Point mutations in a minibinder against a DUF7795 domain-containing protein

The target was a DUF7795 domain-containing protein from Pentapetalae.

Target sequence: MGTDNERSDSEMEKMLLIYKSFMARVAKSDEVAAAGSRFLASFQQGLELVRRPALDRSSILLKNIIKANETERLTSYFNAGCIHANDGSQNLTKLRTCVLGLQSLVNTAKTILIELEGLLEDVIRVVEAANEYLLPSQDEDINDRLMREVTIANKEETASSVSGRPELTDYATMVGIIYSMIKQDSVMQEKIVSALNLKLSSGELETYCTMWSLRPFIDDEIMHRAWSFIP

Starting binder sequence: MMSPEELEEILAARERLAARSITPAETLRALGAELHEIGADYWREKKRLQDSPPSEERRRRAEELDDELQLKQGPILARIKLVKRRQ

Structure prediction before any mutation:
């Protein structure tokens, strides 16, 4: 009797701590996306400048590097000091900086995704404890595990829930939804960066900038609701 | 469980909403998802060609893929610009 109430309050306290940590990482993911959008726009500008006609002898070298589709070679040239800043290489320096920045952001996004997955596992453990089900972990998708535990918990809560505040399963469901959205956004970001090269058409690059800035897998209405769950 | 009358009213409301302009944010998100789906097919094909032996046919096919991408995504990008301009 009293043990069930004390366990439920304890599990809610654990859930709230996990949820706040989760949403802090989501905020960091938003910062990564914004920074990436700026790097992509700078890369677009830099690539347009490199392609302008009627340049001097340095422009012939730049056109040969671009024609050879040598983003890696471009980076190697800057690292070795092979291209001088005063020969139009300021635009190549801008491109190198953008590529290095984007690669760093992809790695940061992957790190954040790993941290979110760990917090999702913590959410599942809290829901499992509240359900008093001790099912062994199996070779199944983490979202499927979560949905199974939420389904069990919802059957228990529906009969007694009269509160307007989020329940334990509402937090768990929200974490699962947001994790799925961030994962898809991260995969898109990685693919865009992997596709960058010096031969991209202006149309391809505009597409990549637009997809990145639109964040098509992130639902703003759901995110607004998710932030409202913070007491 | 939803009653037949409630379900019919929801479906009618959805139909009325579908006949009206959806929000600019919803429109932009749907257009972005179309760009991504087209990009996913392109990325898959481009990788398959890059893994194959170099040839003139591979080079020609790669150029065709780039042209197809631009053809499919160009109208979508133009529509995105128009929607953004209205905001």
């Amino acid at each position: 009797m009293g043990t069930d109430n004390e366990r439920s309050d304890s599990e809610m306290e654990k859930m709230l701590l996990i949820y706040k940590s989760f949403m802090a990482r989501v905020a960091k993911s938003d910062e990564v996306a914004a920074a990436g959008s700026r790097f992509l726009a700078s890369f677009q500008q830099g690539l347009e400048l490199v392609r302008r006609p009627a340049l001097d002898r340095s422009s012939i070298l730049l056109k040969n590097i671009i024609k050879a589709n040598e983003t890696e070679r471009l980076t190697s040239y800057f690292n070795a000091g092979c291209i001088h800043a005063n020969d139009g290489s300021q635009n190549l320096t801008k491109l190198r900086t953008c590529v290095l920045g984007l690669q760093s952001l992809v790695n940061t996004a992957k790190t954040i995704l790993i941290e979110l997955e760990g917090l999702l596992e913590d959410v599942i453990r809290v829901v499992e404890a509240a359900n008093e089900y001790l099912l062994p972990s199996q070779d199944e998708d983490i979202n499927d595990r979560l949905m199974r535990e939420v389904t069990i918990a919802n059957k228990e809560e529906t009969a007694s829930s009269v509160s307007g505040r989020p329940e334990l399963t509402d937090y768990a469901t929200m974490v699962g939804i947001i994790y799925s959205m961030i994962k898809q956004d991260s995969v898109m970001q990685e693919k865009i960066v992997s596709a960058l090269n010096l031969k991209l058409s202006s149309g391809e690059l505009e597409t990549y900038c637009t997809m990145w800035s639109l964040r098509p897998f992130i639902d703003d209405e759901i995110m607004h609701r998710a932030w409202s769950f913070i007491p | 469980m939803m009653s037949p009358e409630e379900l019919e009213e929801i479906l009618a409301a959805r139909e009325r909403l579908a006949a009206r302009s959806i929000t600019p944010a919803e429109t932009l998100r749907a257009l972005g998802a179309e760009l991504h789906e087209i990009g996913a097919d392109y990325w898959r094909e481009k990788k398959r060609l890059q893994d194959s032996p170099p040839s003139e046919e591979r080079r020609r096919r790669a150029e065709e893929l780039d042209d197809e991408l631009q053809l499919k995504q160009g109208p979508i990008l133009a529509r995105i610009k128009l929607v953004k301009r209205r905001q």

All structures and binding outcomes here were computed predictions, with no experiment behind them.

1. A62M replaced an alanine in binder helix 3 that had no lasting contact with the target. The variant was predicted to bind far worse than the starting design, which was retained. It could not be placed reliably on the target, and the contacts offered no explanation for so large a loss.

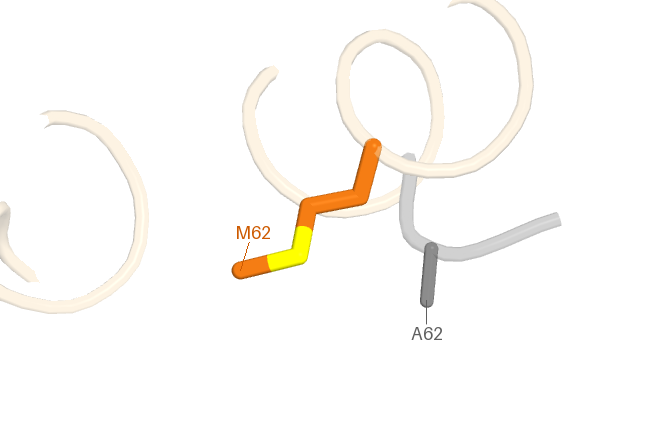
A62M, with the old side chain in gray and the new one in orange; target residues, blue in these close-ups, were too distant to be drawn here. Here and below, any dashes link polar atoms that lie close in one sampled model; only those that persist from model to model count as bonds in the text.

2. G39A added a methyl group in binder helix 2, where the glycine had made no consistent target contact. Compared with the starting design, predicted binding was far better, and G39A was carried forward. A39 packed against target M211 and the pose shifted. Binder H36 also gained contact with M211, and binder R29 formed a salt bridge with target D219, although binder E26 came near the like-charged target E221. The methyl group probably filled a small hydrophobic gap beside the methionine, and alanine may also have steadied the helix, being less flexible than glycine.

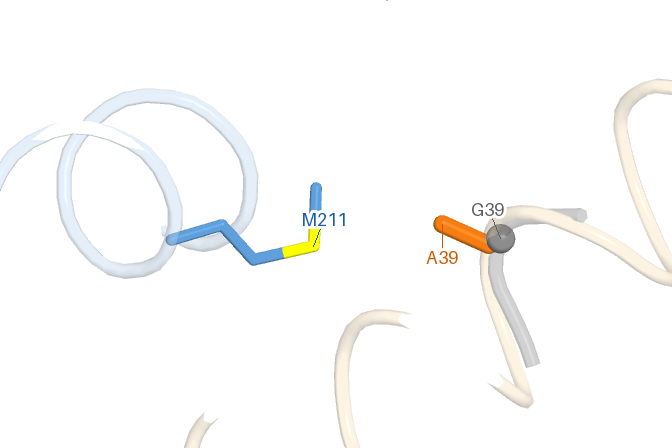
G39A in the binder, shown with target M211.

3. L77R changed a leucine in binder helix 3 that had rested against target E206 and T210. The variant was a keeper, predicted to bind better, and G39A+L77R became the best design so far. R77 formed a salt bridge with target E206, hydrogen-bonded to target T207 and the backbone of target G203, and packed along these residues. Binder Q70 also reached G203. Arginine probably suited this acidic, polar patch because it offered a positive charge and hydrogen-bond donors that leucine lacked.

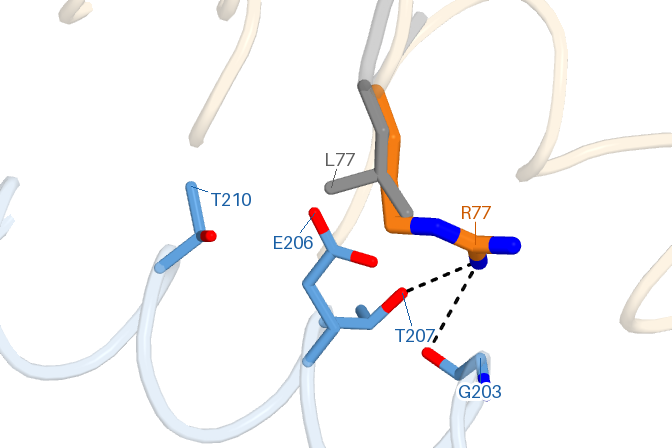
L77R in the binder, shown with target G203, E206, T207 and T210.

4. L28Y put an aromatic ring in binder helix 2, in place of a leucine that had packed against target L214. Judged against the best design so far, its modelled hold on the target was far looser, and it was discarded. Y28 still touched L214, and binder R14 gained hydrogen bonds to the backbone of target I230 and P231. These additions did not rescue the variant, perhaps because the bulky, flat ring fitted the hydrophobic contact less well than leucine.

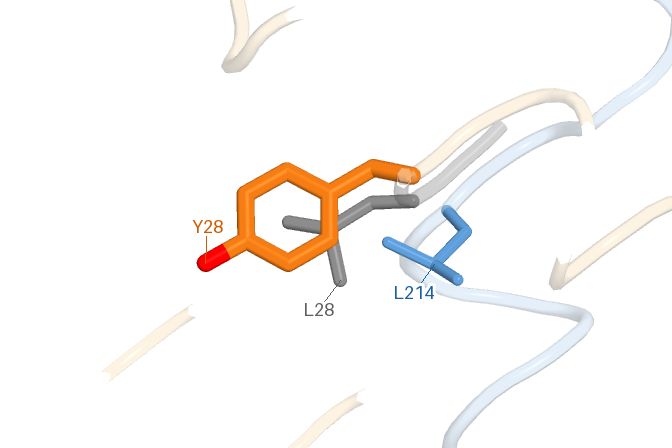
L28Y in the binder, shown with target L214.

5. A39I enlarged the binder alanine that sat against target M211. The variant was predicted to bind far less strongly than the best design so far, so A39 stayed. I39 contacted target T207, Y208 and M211, while binder Y42 gained packing and a hydrogen bond with target E204, and binder D66 met target S201. However, binder Q70 and Q73 lost their packing against target G203 and T207, respectively, and binder R77 lost its hydrogen bond to the G203 backbone. Isoleucine seemed to overfill a space that suited a methyl group, disturbing the seating of helix 3.

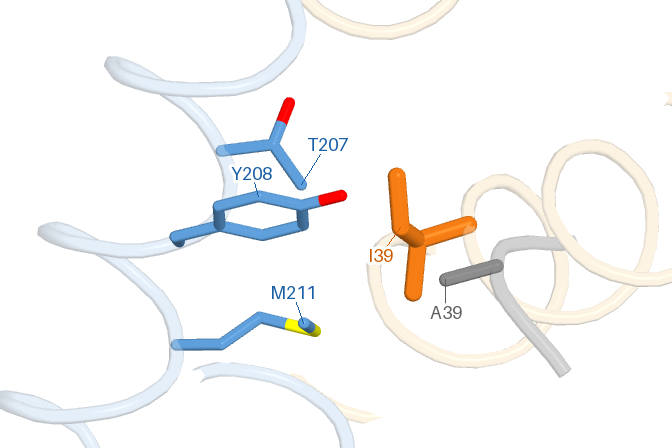
A39I in the binder, shown with target T207, Y208 and M211.

6. T27A shortened a threonine in binder helix 2 that had no regular partner on the target. Against the best design so far, it was predicted to leave binding about unchanged, and it was not adopted. A27 did not engage the target either, which suggested that this side chain contributed little to the interface.

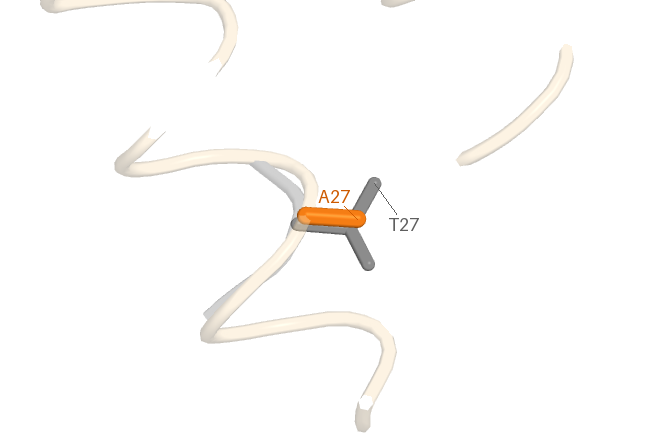
T27A in the binder, with no target residue near enough to draw.

7. L7R introduced a positive charge in a binder loop, where the leucine had made no persistent target contact. The modelled interface bound about as well as that of the best design so far, and L7 was retained. R7 found no stable partner on the target, so its charge presumably had little to act on.

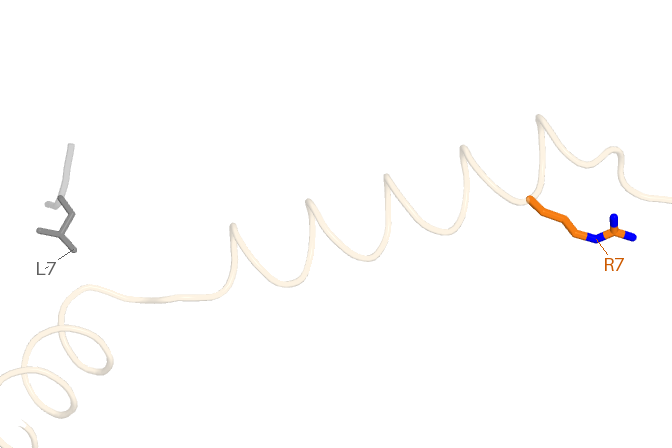
L7R, with the old binder laid onto the new pose and no target residue near enough to draw.

8. K84G removed a lysine side chain in binder helix 3 that had only grazed target S213 and L214. Relative to the best design so far, predicted binding was far worse, and the mutation was rejected. No dependable binding pose emerged. Such faint contacts hardly accounted for the loss, although glycine may have destabilized this end of the helix.

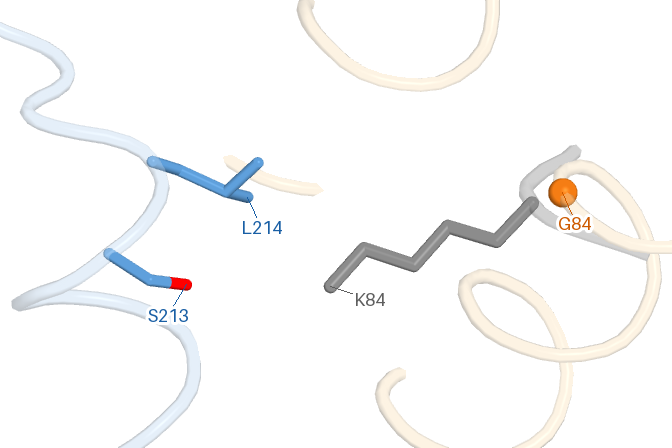
K84G, with the variant laid onto the earlier design's pose beside target S213 and L214.

9. A62M was tried again, now on the G39A+L77R binder, in which A62 still lacked a lasting target contact. The prediction showed no real gain or loss, and the best design so far stood. M62 did not engage the target. The contrast with trial 1 suggested that the effect depended on the background, with the improved interface perhaps better able to tolerate a change elsewhere.

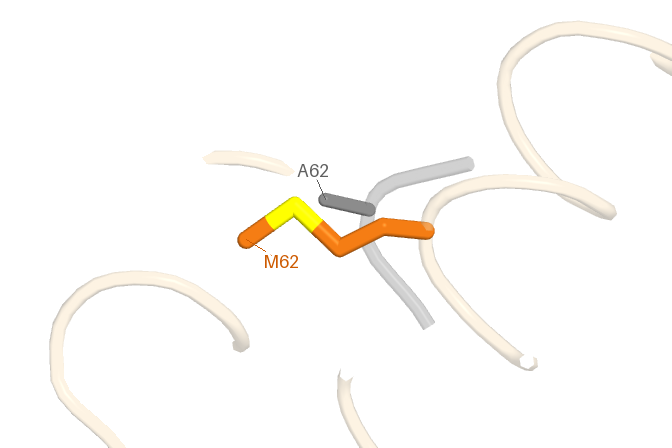
A62M in the binder, with no target residue near enough to draw.

10. A33V enlarged an alanine in binder helix 2 that had lightly brushed target P216. Its computed hold was neither clearly firmer nor looser than that of the best design so far, and it was not kept. V33 packed against P216, and binder E26 no longer lay close to target E221. Both changes looked favorable, but they may have been minor, or offset by valine's weaker preference for a helix.

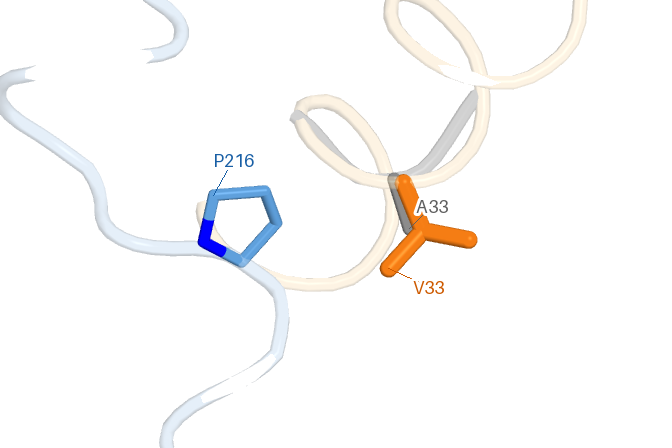
A33V in the binder, shown with target P216.

11. Q73H replaced a glutamine in binder helix 3 that had both packed against and hydrogen-bonded to target T207. The variant was expected to bind less strongly than the best design so far and was set aside. H73 preserved both kinds of contact with T207, but binder Q70 lost its packing against target G203. The rigid ring may have fitted less easily than the flexible glutamine, nudging the neighboring helical turn away.

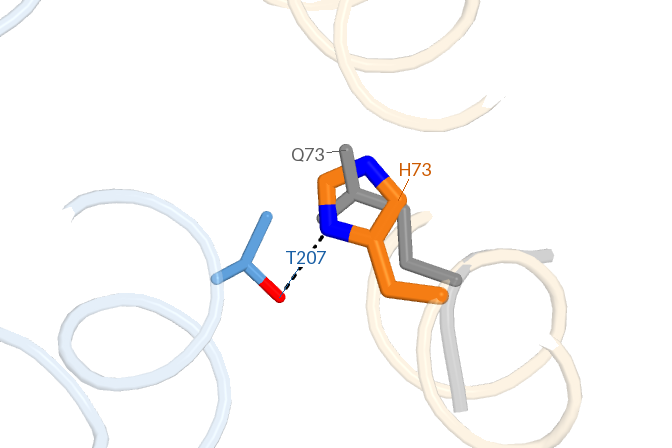
Q73H in the binder, shown with target T207.

12. L28I exchanged the binder leucine lying against target L214 for its isomer. Against the best design so far, it was predicted to give a far poorer binder, and L28 stayed. I28 still met L214, but binder I80 lost contact with target T210. Since size and hydrophobicity were essentially conserved, shape was the likely cause: branching closer to the backbone may have altered how the binder helices settled onto the target.

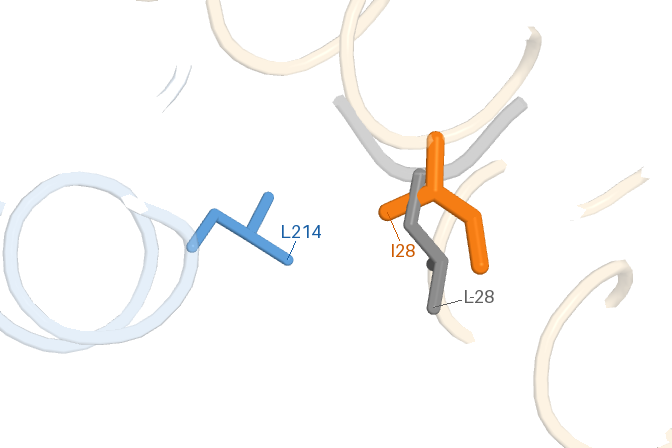
L28I in the binder, shown with target L214.

13. Q73T put a shorter polar residue in place of the binder glutamine that touched and hydrogen-bonded to target T207. The interface was predicted to bind much like that of the best design so far, and Q73 was retained. T73 kept the packing without the hydrogen bond, and binder R77 lost its hydrogen bond to the backbone of target G203. Neither bond therefore appeared essential in this setting.

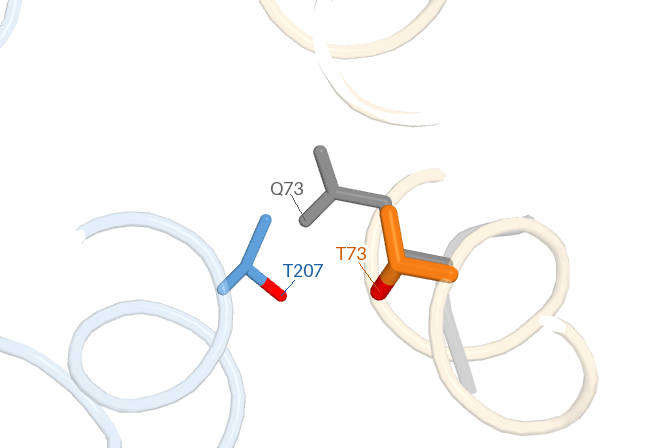
Q73T in the binder, shown with target T207.

14. Q73I made the same binder position, next to target T207, hydrophobic. With the best design so far as reference, computed binding was far worse, and the variant was dropped. The binder adopted a different pose, with I73 against target T210 and L214. Threonine, which also branches close to the backbone, had been tolerated, so branching alone was an unlikely cause. The larger, nonpolar isoleucine more plausibly favored another patch at the expense of the original arrangement.

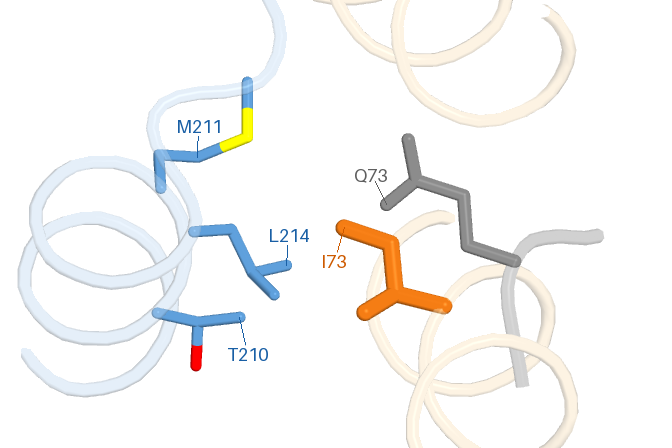
Q73I, with the old binder laid onto the new pose beside target T210, M211 and L214.

15. K81G removed a lysine in binder helix 3 that had formed a salt bridge with target E206. This variant was dropped, with predicted binding worse than that of the best design so far. G81 had no sustained target contact. Loss of the charge pair was the simplest explanation, implying that binder R77 alone did not make full use of E206, though glycine could also have loosened the helix.

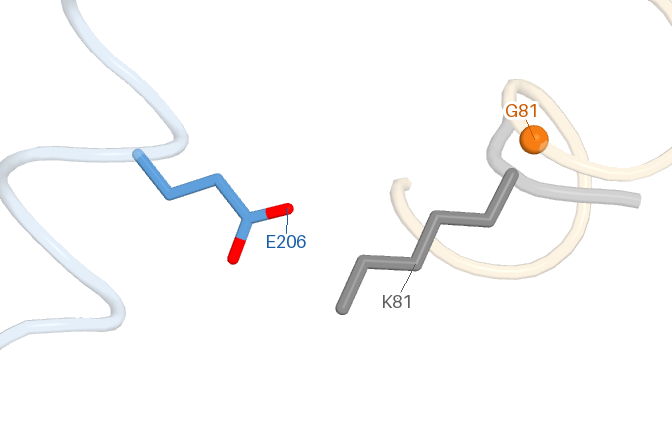
K81G in the binder, shown with target E206.

16. L28K placed a charged side chain where the binder leucine had contacted target L214. Its predicted hold was far looser than that of the best design so far, and it was rejected. K28 packed against target L214, R215 and P216, hydrogen-bonded to the backbone of target L214, R215 and I218, and formed a salt bridge with target D220. Binder R14 bonded to the backbone of target I230, and binder R20 paired with target D30 but approached the like-charged target R215. Binder E26 moved away from target E221, while binder R29 and L35 lost their packing against target P216 and T210, respectively. The new polar contacts probably could not repay the disturbed packing and the cost of stripping water from lysine.

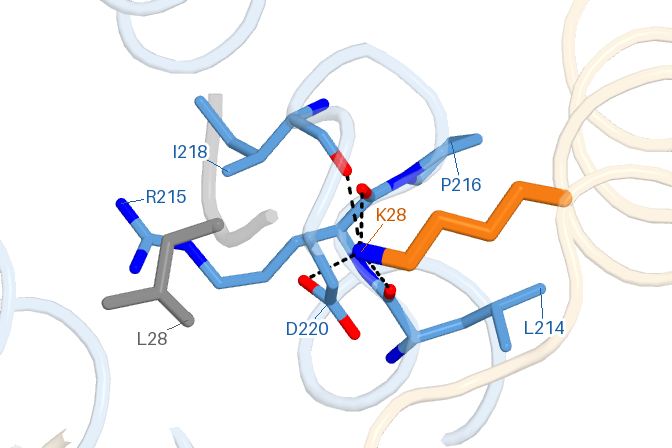
L28K, with the old binder laid onto the new pose beside target L214, R215, P216, I218 and D220.

17. G32L added a large side chain in binder helix 2, where glycine had made glancing contact with target M211, L214 and P216. The variant was predicted to bind far less strongly than the best design so far and was not kept. Its position on the target was uncertain. Glycine probably let the helix approach so closely that there was no room for leucine, despite the hydrophobic surroundings.

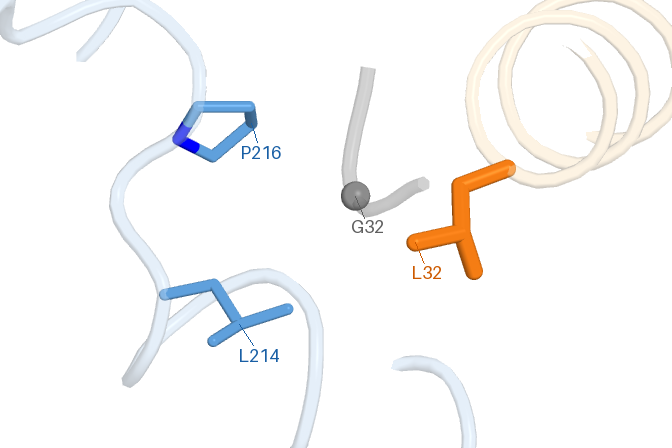
G32L, with the variant laid onto the earlier design's pose beside target L214 and P216.

18. H36I replaced a histidine in binder helix 2 that had nestled against target M188, M211 and F217. Against the best design so far, it was predicted to leave a far poorer binder, and H36 stayed. No trustworthy pose was obtained, so new contacts could not be assigned. A flat ring may have fitted among the methionines and phenylalanine in a way that branched isoleucine could not.

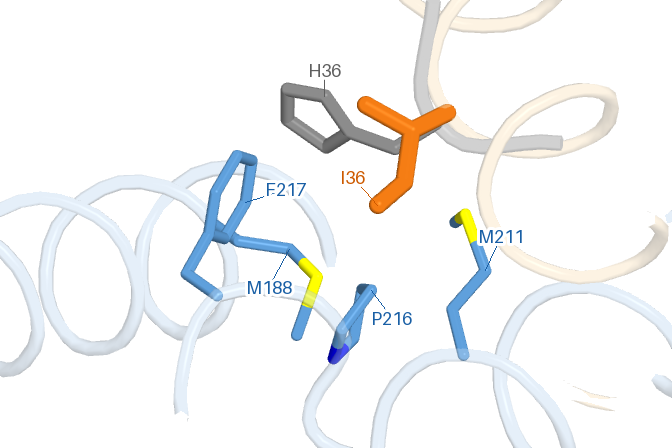
H36I, with the variant laid onto the earlier design's pose beside target M188, M211, P216 and F217.

The best design overall was G39A+L77R. Its interface was modelled with confidence, and it was predicted to bind far better than the starting design.

Final binder sequence: MMSPEELEEILAARERLAARSITPAETLRALGAELHEIAADYWREKKRLQDSPPSEERRRRAEELDDELQLKQGPIRARIKLVKRRQ

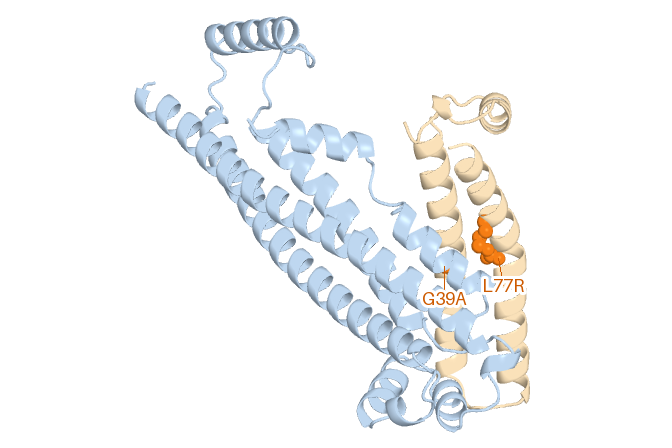
The whole final complex, with the target in pale blue, the binder in pale orange and the side chains that differ from the start (G39A+L77R) as orange spheres.

The predictions favored a binder whose helix 2 fitted closely against the target's hydrophobic surface around M211, L214, P216 and F217. Binder position 39 did best with alanine, glycine apparently being too small and isoleucine too large. Position 28 favored leucine over tyrosine, isoleucine and lysine, position 32 favored glycine over leucine, and position 36 favored histidine over isoleucine. In the final model, binder R29 also paired with target D219, binder L35 lay against target T207, T210 and M211, and binder W43 met target K191, I192 and Y208, though these binder positions were never varied.

Along binder helix 3, the predictions favored polar and positive side chains facing target G203, E206 and T207. That meant arginine at binder position 77 and lysine at 81, both paired with target E206, and glutamine or threonine at binder position 73 rather than histidine or isoleucine. Binder L69, Q70 and I80 supplied further packing but were not mutated.

The changes to avoid, according to the predictions, were added bulk at the tight binder positions 32 and 39, altered side-chain shape at 28 and 36, and glycine at 81 or 84. Mutations away from the interface brought no predicted gain. Extra contacts were also a poor guide by themselves, since several variants acquired new ones while their predicted binding fell sharply.